The starting design was a 93-residue minibinder that lay against its target, coenzyme PQQ synthesis protein D from Oscillatoriales, by way of a helix, a loop and a strand. All structures and changes in binding described here were predicted, not measured.

The target's sequence: MITFSGENSHSCLVVAAKDQFACDLTAEEVVILDYKSGVYYGLTEVGARIWQLIQKPQKFADISAAIVEEYGVTPEVCDPDIVSLLEKMHTKGLIEVIDEASVEIAQP

The starting binder's sequence: SLALIQRKKMLVAIYLVRILRALSKLPKYHGFLFEMHEILDGKGLSVNVEADGPLSESELKAIEDFVEAVKDTNSEEEIRRAAEEAIEKYKNQ

In silico complex, binder last:
């Protein structure tokens, strides 16, 4: 099983999956049509923001840092919710997880 | 026509996002994911909404009112109005 916090996997990048049409209605509202399934998805608030961030490959730590800054919360509060959301999006095929050899380490 | 059906599907999805965002009791740092399955059987629009957590009673009622109100219309203005009415009806509940 792949986890986004990296305990049981290599360092990972998260990116939006291919074959989707997304309409960014506002900074906090996204509608996604998945062409393969024909299913519409909606994301609000932090979910919409995460979707915008992962239009290019992102490390979990960078996603977390952006949400911490923008919503004025701590990682301890938001990270479980971010992980849960990313896992659901991955299960639905909305995102890809790219196994990356580099290790995310906070360094000066 | 097929183009009209696809435009209606997108409009319904757009306004469902707006309803759920307007009525959500979740903290803003908790992203809300839902999926909409649309079934057309020649009689109208049928929508299956699945969310990443239990929807409140107000959210469920707002979705039900909205879908019923737009079931037989392709008018963007009627769809917009139905969404605004659903939000207004339930936003203080």
């Amino acid at each position: 099983m792949i986890t986004f916090s990296g305990e049981n996997s290599h360092s990972c990048l998260v990116v939006a999956a291919k074959d989707q049409f997304a309409c960014d209605l506002t900074a906090e509202e996204v509608v996604i049509l998945d062409y393969k399934s024909g299913v519409y998805y909606g994301l609000t608030e932090v979910g919409a923001r995460i979707w915008q961030l992962i239009q290019k490959p992102q490390k979990f730590a960078d996603i977390s840092a952006a949400i911490v800054e923008e919503y004025g919360v701590t990682p301890e509060v938001c990270d479980p919710d971010i992980v849960s959301l990313l896992e659901k999006m991955h299960t639905k095929g909305l995102i890809e997880v790219i196994d990356e050899a580099s290790v995310e380490i906070a360094q000066p | 026509s097929l183009a009209l059906i696809q435009r209606k599907k997108m409009l319904v999805a757009i306004y469902l996002v707006r309803i759920l965002r307007a009525l959500s009791k979740l903290p803003k740092y908790h992203g809300f994911l839902f999926e909409m399955h649309e079934i057309l059987d020649g009689k109208g629009l049928s929508v299956n909404v699945e969310a990443d957590g239990p929807l409140s009673e107000s959210e469920l009622k707002a979705i039900e009112d909205f879908v019923e109100a737009v079931k037989d219309t392709n008018s963007e203005e009627e769809i917009r109005r139905a969404a605004e009415e659903a939000i207004e009806k339930y936003k203080n509940q």

The binder's first strand paired with a target strand, with backbone hydrogen bonds from Phe34 and Met36 to the target's Gly42 and Tyr40. Its first helix rested on the target's sheet and offered Arg18 and Arg21 to nearby glutamates, while the intervening loop reached the target's helices. Each mutant was made from, and compared with, the best design so far, here called the template.

The first edit, lysine 28 to tyrosine in the binder's loop, left predicted binding about the same. The lysine had rested against the target's Glu45 and Tyr71 and made a backbone hydrogen bond with Val46. The tyrosine kept only Tyr71, adding a hydrogen bond to its backbone, and the binder's Val17 lost touch with the target's Val31. Gains and losses may have cancelled, and the edit was not kept.

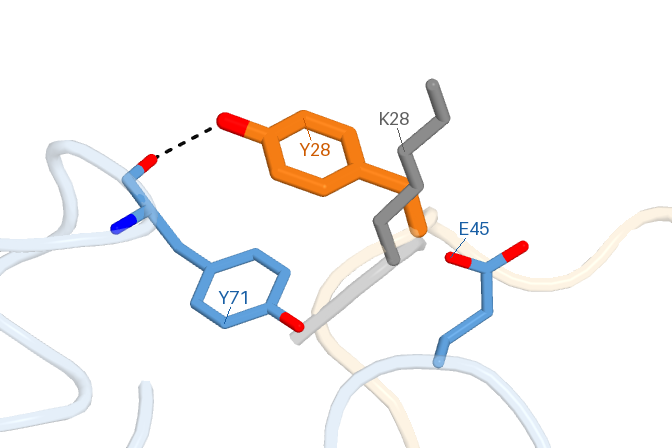
Lysine 28 to tyrosine, with the old side chain in gray, the new one in orange and the target's Glu45 and Tyr71 in blue. The close-ups each come from a single predicted structure, whose polar contacts are dashed; the text goes by what most predictions agree on, which may be fewer bonds.

Next door, changing tyrosine 29 to tryptophan made no real difference to the ranking. Both rings lay against the target's Val73 and Val77, so the larger one found no new partner, and the binder's His30 stopped packing against the target's Asp81. Tyr29 stayed.

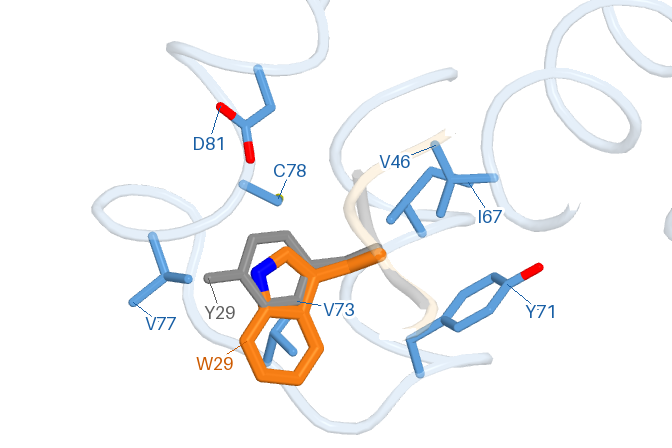
Tyrosine 29 to tryptophan, near the target's Val73, Val77 and Asp81.

In the binder's strand, phenylalanine 34 to serine was predicted to weaken binding greatly. Besides pairing its backbone with the target's Gly42, Phe34 had packed over that residue, and the mutant could not be placed on the target with confidence. Glycine has no side chain and leaves a hollow in a sheet, which a ring can cover but a serine probably could not.

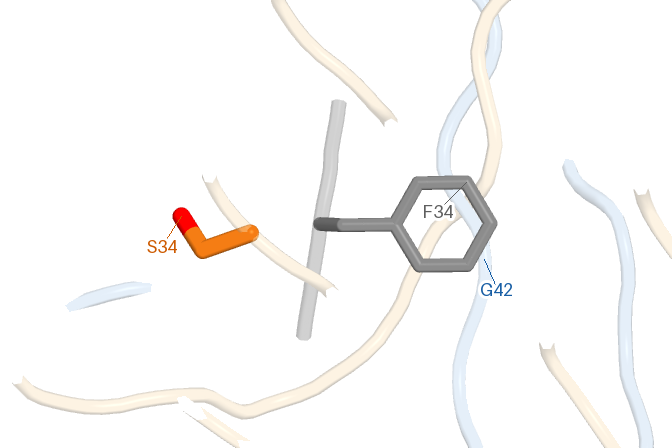
Phenylalanine 34 to serine, laid onto the template's pose beside the target's Gly42.

Changing alanine 13 to leucine, in the binder's first helix, was predicted to destabilize the complex severely. The alanine's methyl group had nestled against the target's Val31 and Tyr40, and with leucine no reliable binding arrangement emerged. Leucine suits such hydrophobic neighbors chemically, so the likely trouble was a lack of room.

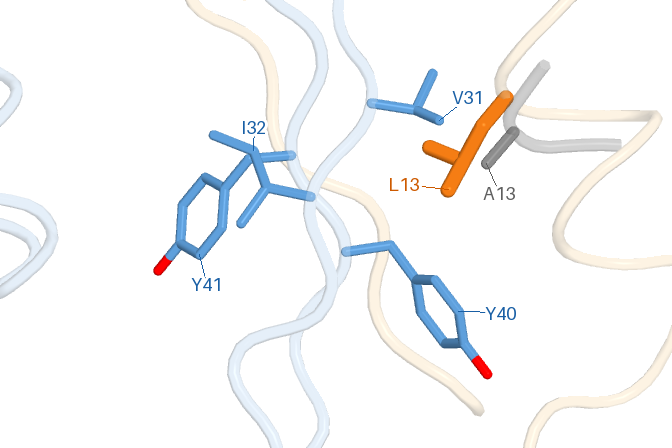
Alanine 13 to leucine, with the target's Val31, Ile32, Tyr40 and Tyr41.

A double mutant, phenylalanine 34 to glutamine with methionine 36 to leucine, ranked far lower. The original strand residues had hydrogen-bonded and packed with the target's Gly42 and Tyr40, respectively, whereas the mutant's position was uncertain. Losing the ring could explain this, as with serine, but the effects of the two edits could not be separated.

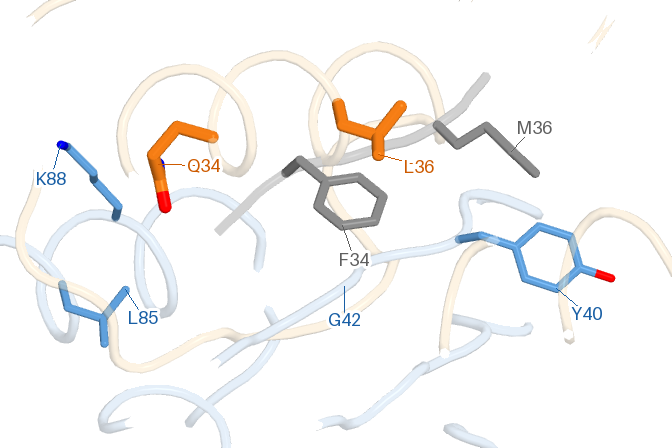
Phenylalanine 34 to glutamine and methionine 36 to leucine, laid onto the template's pose with the target's Tyr40, Gly42, Leu85 and Lys88.

Leucine 33 to proline, just before the binder's strand, was expected to hurt badly. The leucine had sat among the target's Tyr41, Leu43 and Lys88, and the model found no convincing complex without it. Proline has less hydrophobic reach and restricts the backbone, so it may have both emptied that space and bent the approach to the strand.

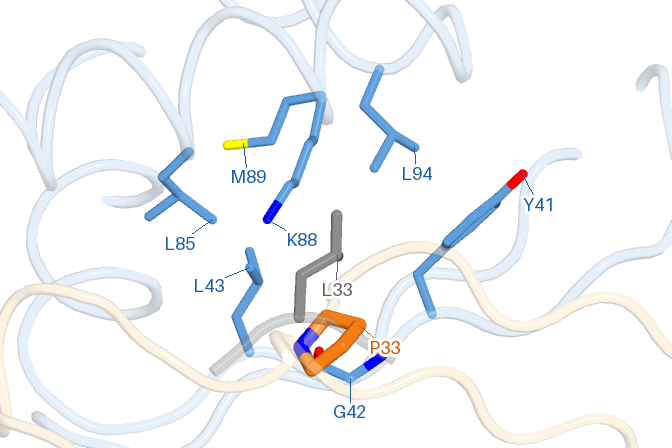
Leucine 33 to proline, laid onto the template's pose among target residues including Tyr41, Leu43 and Lys88.

In the same loop, phenylalanine 32 to histidine was predicted to strengthen binding greatly. Either residue made a backbone hydrogen bond with the target's Thr44, and elsewhere the binder's Met36 gained contact with the target's Tyr41. A smaller, more polar ring may suit a position that was held through its backbone, though the contacts hardly explained so large a gain. This mutant became the template.

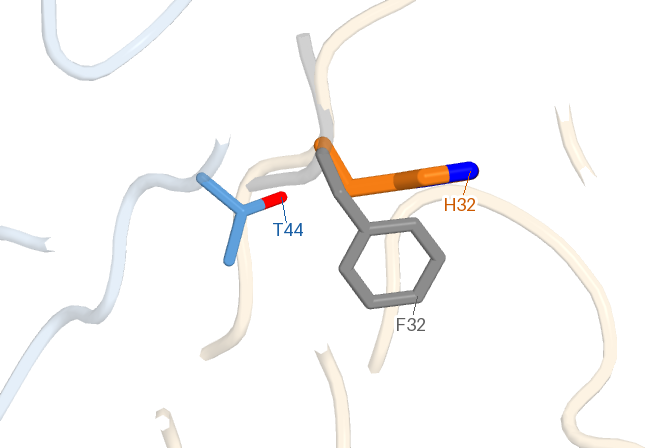
Phenylalanine 32 to histidine, beside the target's Thr44.

The next mutant combined histidine 32 to valine with phenylalanine 34 to tyrosine, and it ranked higher. Val32 gave up the backbone hydrogen bond and only grazed the target's Gly42, Leu43, Thr44 and Leu85. Tyr34 still paired with and covered the target's Gly42, but lacked a contact with Thr44 that the template's phenylalanine had made. Meanwhile the binder's Leu33 reached the target's Leu94, and its Glu35 met the target's Val39. A snugger fit along this stretch may have been responsible, although neither edit could be credited alone. Both were carried forward in the new template.

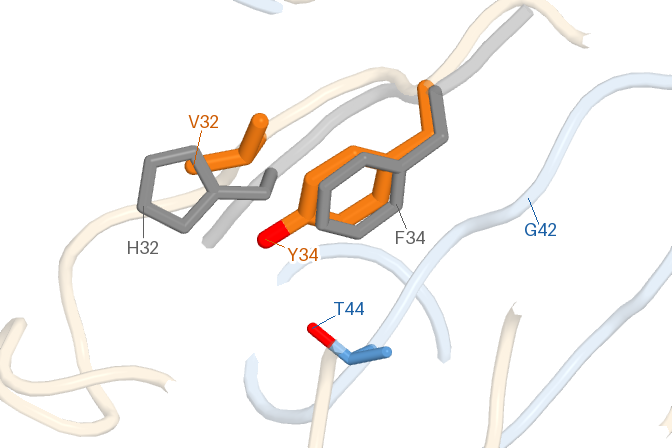
Histidine 32 to valine and phenylalanine 34 to tyrosine, with the target's Gly42 and Thr44.

Back in the binder's helix, arginine 21 to lysine was expected neither to help nor to hurt. The arginine had formed salt bridges with the target's Glu28, Glu29 and Glu45. Lysine bridged only to Glu28 but still lay against Glu29, Thr44 and Glu45, which suggested that a long, positive side chain was enough for this acidic patch. The template kept its arginine.

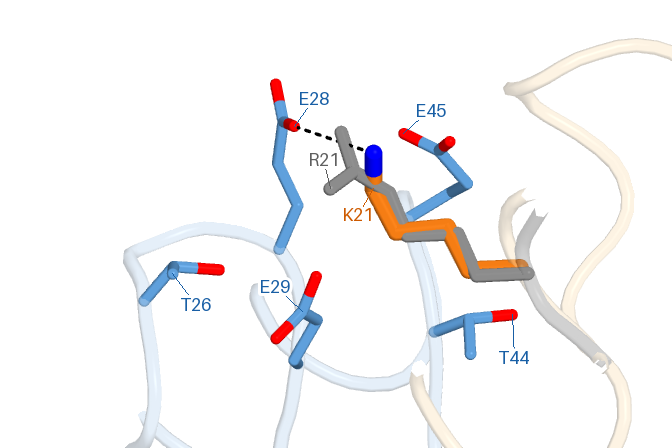
Arginine 21 to lysine, among the target's Thr26, Glu28, Glu29, Thr44 and Glu45.

With tyrosine 34 changed to histidine, the design was far less likely to bind, by the model. The backbone hydrogen bond to the target's Gly42 survived, but the packing over it did not. The binder's Arg21 also stopped packing against the target's Glu28, and its Glu38 lost a contact with the target's Tyr40. Histidine is aromatic, but its ring was apparently too small or too polar for this spot.

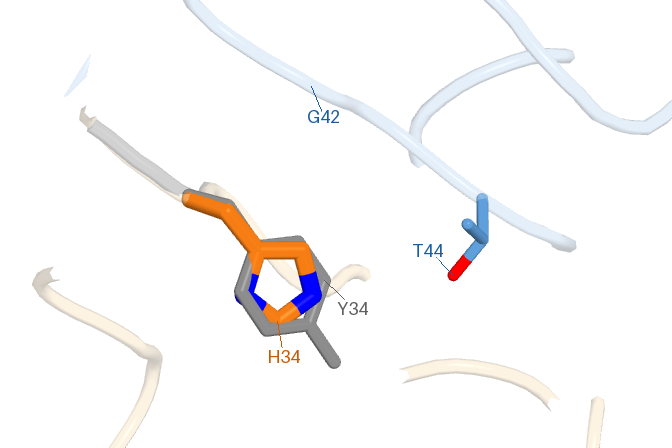
Tyrosine 34 to histidine, with the target's Gly42 and Thr44.

Tyrosine 34 to asparagine was predicted to weaken binding sharply. Again the backbone stayed paired with the target's Gly42 while the packing there vanished, and the binder's Leu33 and Glu38 drew away from the target's Leu94 and Tyr40, respectively. Strand pairing alone seemed unable to make up for the missing ring.

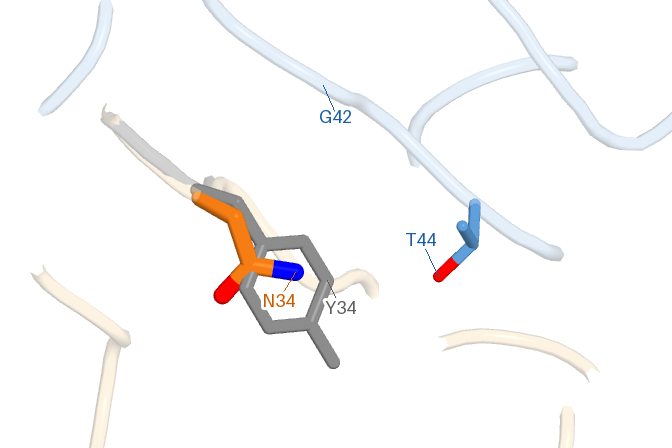
Tyrosine 34 to asparagine, beside the target's Gly42 and Thr44.

Farther along the binder's strand, histidine 37 to phenylalanine ranked far below the template. The histidine had leaned on the target's Val39, and the mutant had no dependable docked position. A more hydrophobic ring would seem a reasonable partner for valine, so that contact did not explain the result.

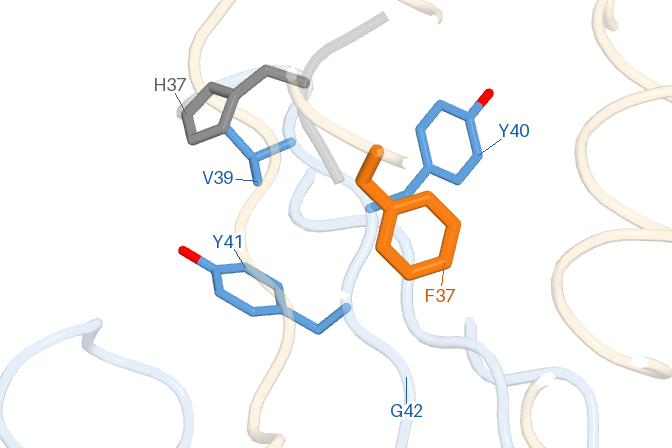
Histidine 37 to phenylalanine, laid onto the template's pose along the target's Val39 through Gly42.

Histidine 37 to tryptophan was predicted to destabilize the complex greatly. Tryptophan still touched the target's Val39, but the binder's Lys28 lost its packing with the target's Glu45, as did its Glu38 with the target's Tyr40. Taken with the phenylalanine mutant, this suggested that histidine's compactness or polarity mattered here, and His37 remained.

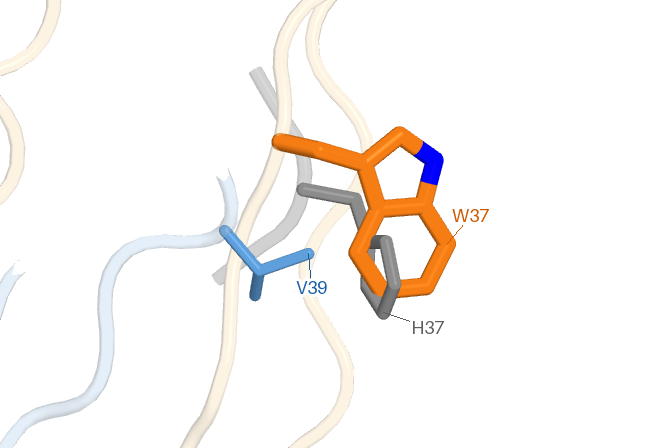
Histidine 37 to tryptophan, next to the target's Val39.

Changing tyrosine 29 to glutamine in the loop left the design about as likely to bind, by the model. Glutamine held on to the target's Val73 but not Val77, and the binder's Glu35 slipped off the target's Val39. Since neither enlarging nor removing the ring mattered much, it probably contributed little. The template was unchanged.

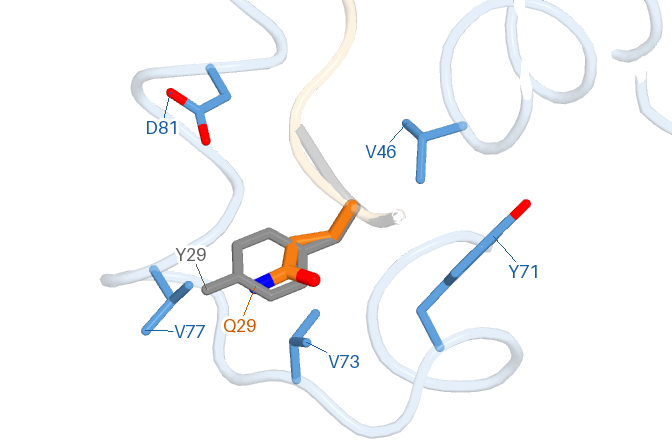
Tyrosine 29 to glutamine, near the target's Tyr71, Val73 and Val77.

Tyrosine 34 to lysine was expected to hurt a great deal. Where the tyrosine had covered the target's Gly42, the mutant yielded no trustworthy arrangement to inspect. Lysine is long, but a flexible, charged chain was presumably a poor substitute for a flat ring.

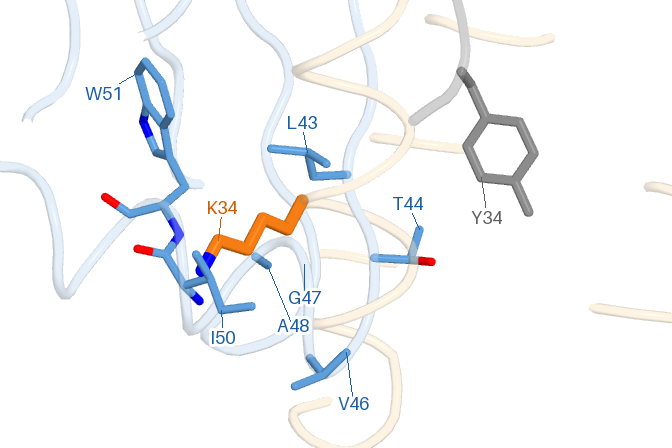
Tyrosine 34 to lysine, laid onto the template's pose with target residues including Leu43, Thr44 and Val46.

In a later loop of the binder, aspartate 52 to isoleucine was predicted to weaken binding greatly. The template's aspartate had formed a salt bridge with the target's Lys88, whereas isoleucine touched the target's Leu85 instead. The binder's Leu33 and Glu38 also parted from the target's Leu94 and Tyr40. The new hydrophobic contact apparently did not repay the loss of the charge pair, and the edit was dropped.

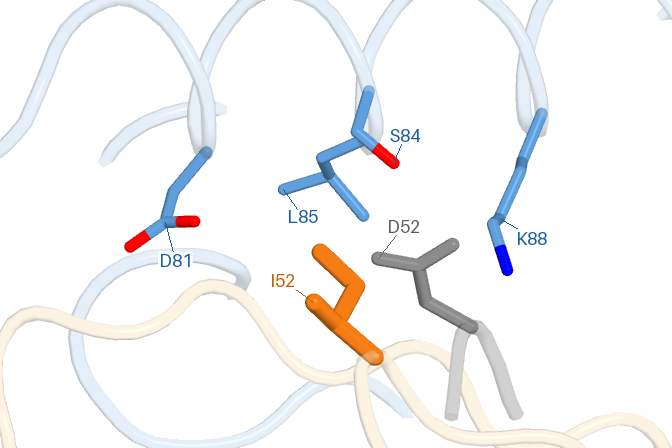
Aspartate 52 to isoleucine, with the old binder laid onto the new pose near the target's Asp81, Ser84, Leu85 and Lys88.

The best design overall therefore differed from the start by phenylalanine 32 to valine, reached by way of histidine, and phenylalanine 34 to tyrosine. It ranked far higher than the starting design, and its interface was predicted with confidence.

Its sequence: SLALIQRKKMLVAIYLVRILRALSKLPKYHGVLYEMHEILDGKGLSVNVEADGPLSESELKAIEDFVEAVKDTNSEEEIRRAAEEAIEKYKNQ

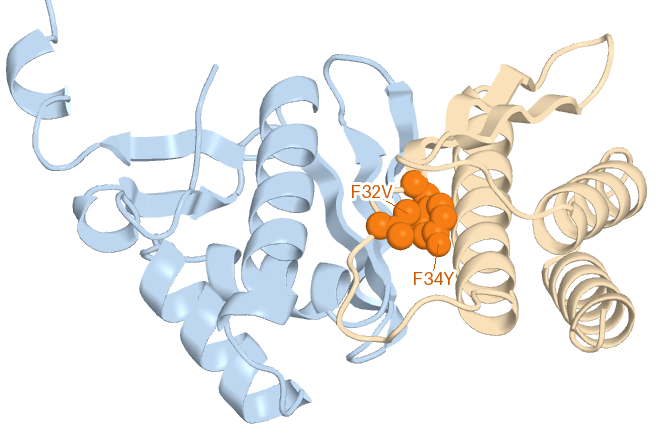
The whole final complex, with the target in pale blue, the binder in pale orange and the binder's changed side chains, Val32 and Tyr34, as orange spheres.

Against this target, the predictions favored a binder strand that paired with the target's Tyr40 and Gly42 and covered that glycine with tyrosine or phenylalanine at position 34. Around it they favored the binder's Leu33 in a largely hydrophobic pocket, its compact His37 beside the target's Val39, and its Asp52 opposite the target's Lys88. In the binder's helix, they favored a small residue at position 13 and accepted either arginine or lysine at 21. Designs with histidine or valine at 32 ranked above those with phenylalanine, though valine was seen to help only alongside Tyr34, and positions 28 and 29 tolerated the edits tried.

The binder changes to avoid, by these predictions, were losing the six-membered ring at 34, putting proline at 33, adding hydrophobic bulk at 13 or 37, and trading the negative charge at 52 for a hydrophobic side chain.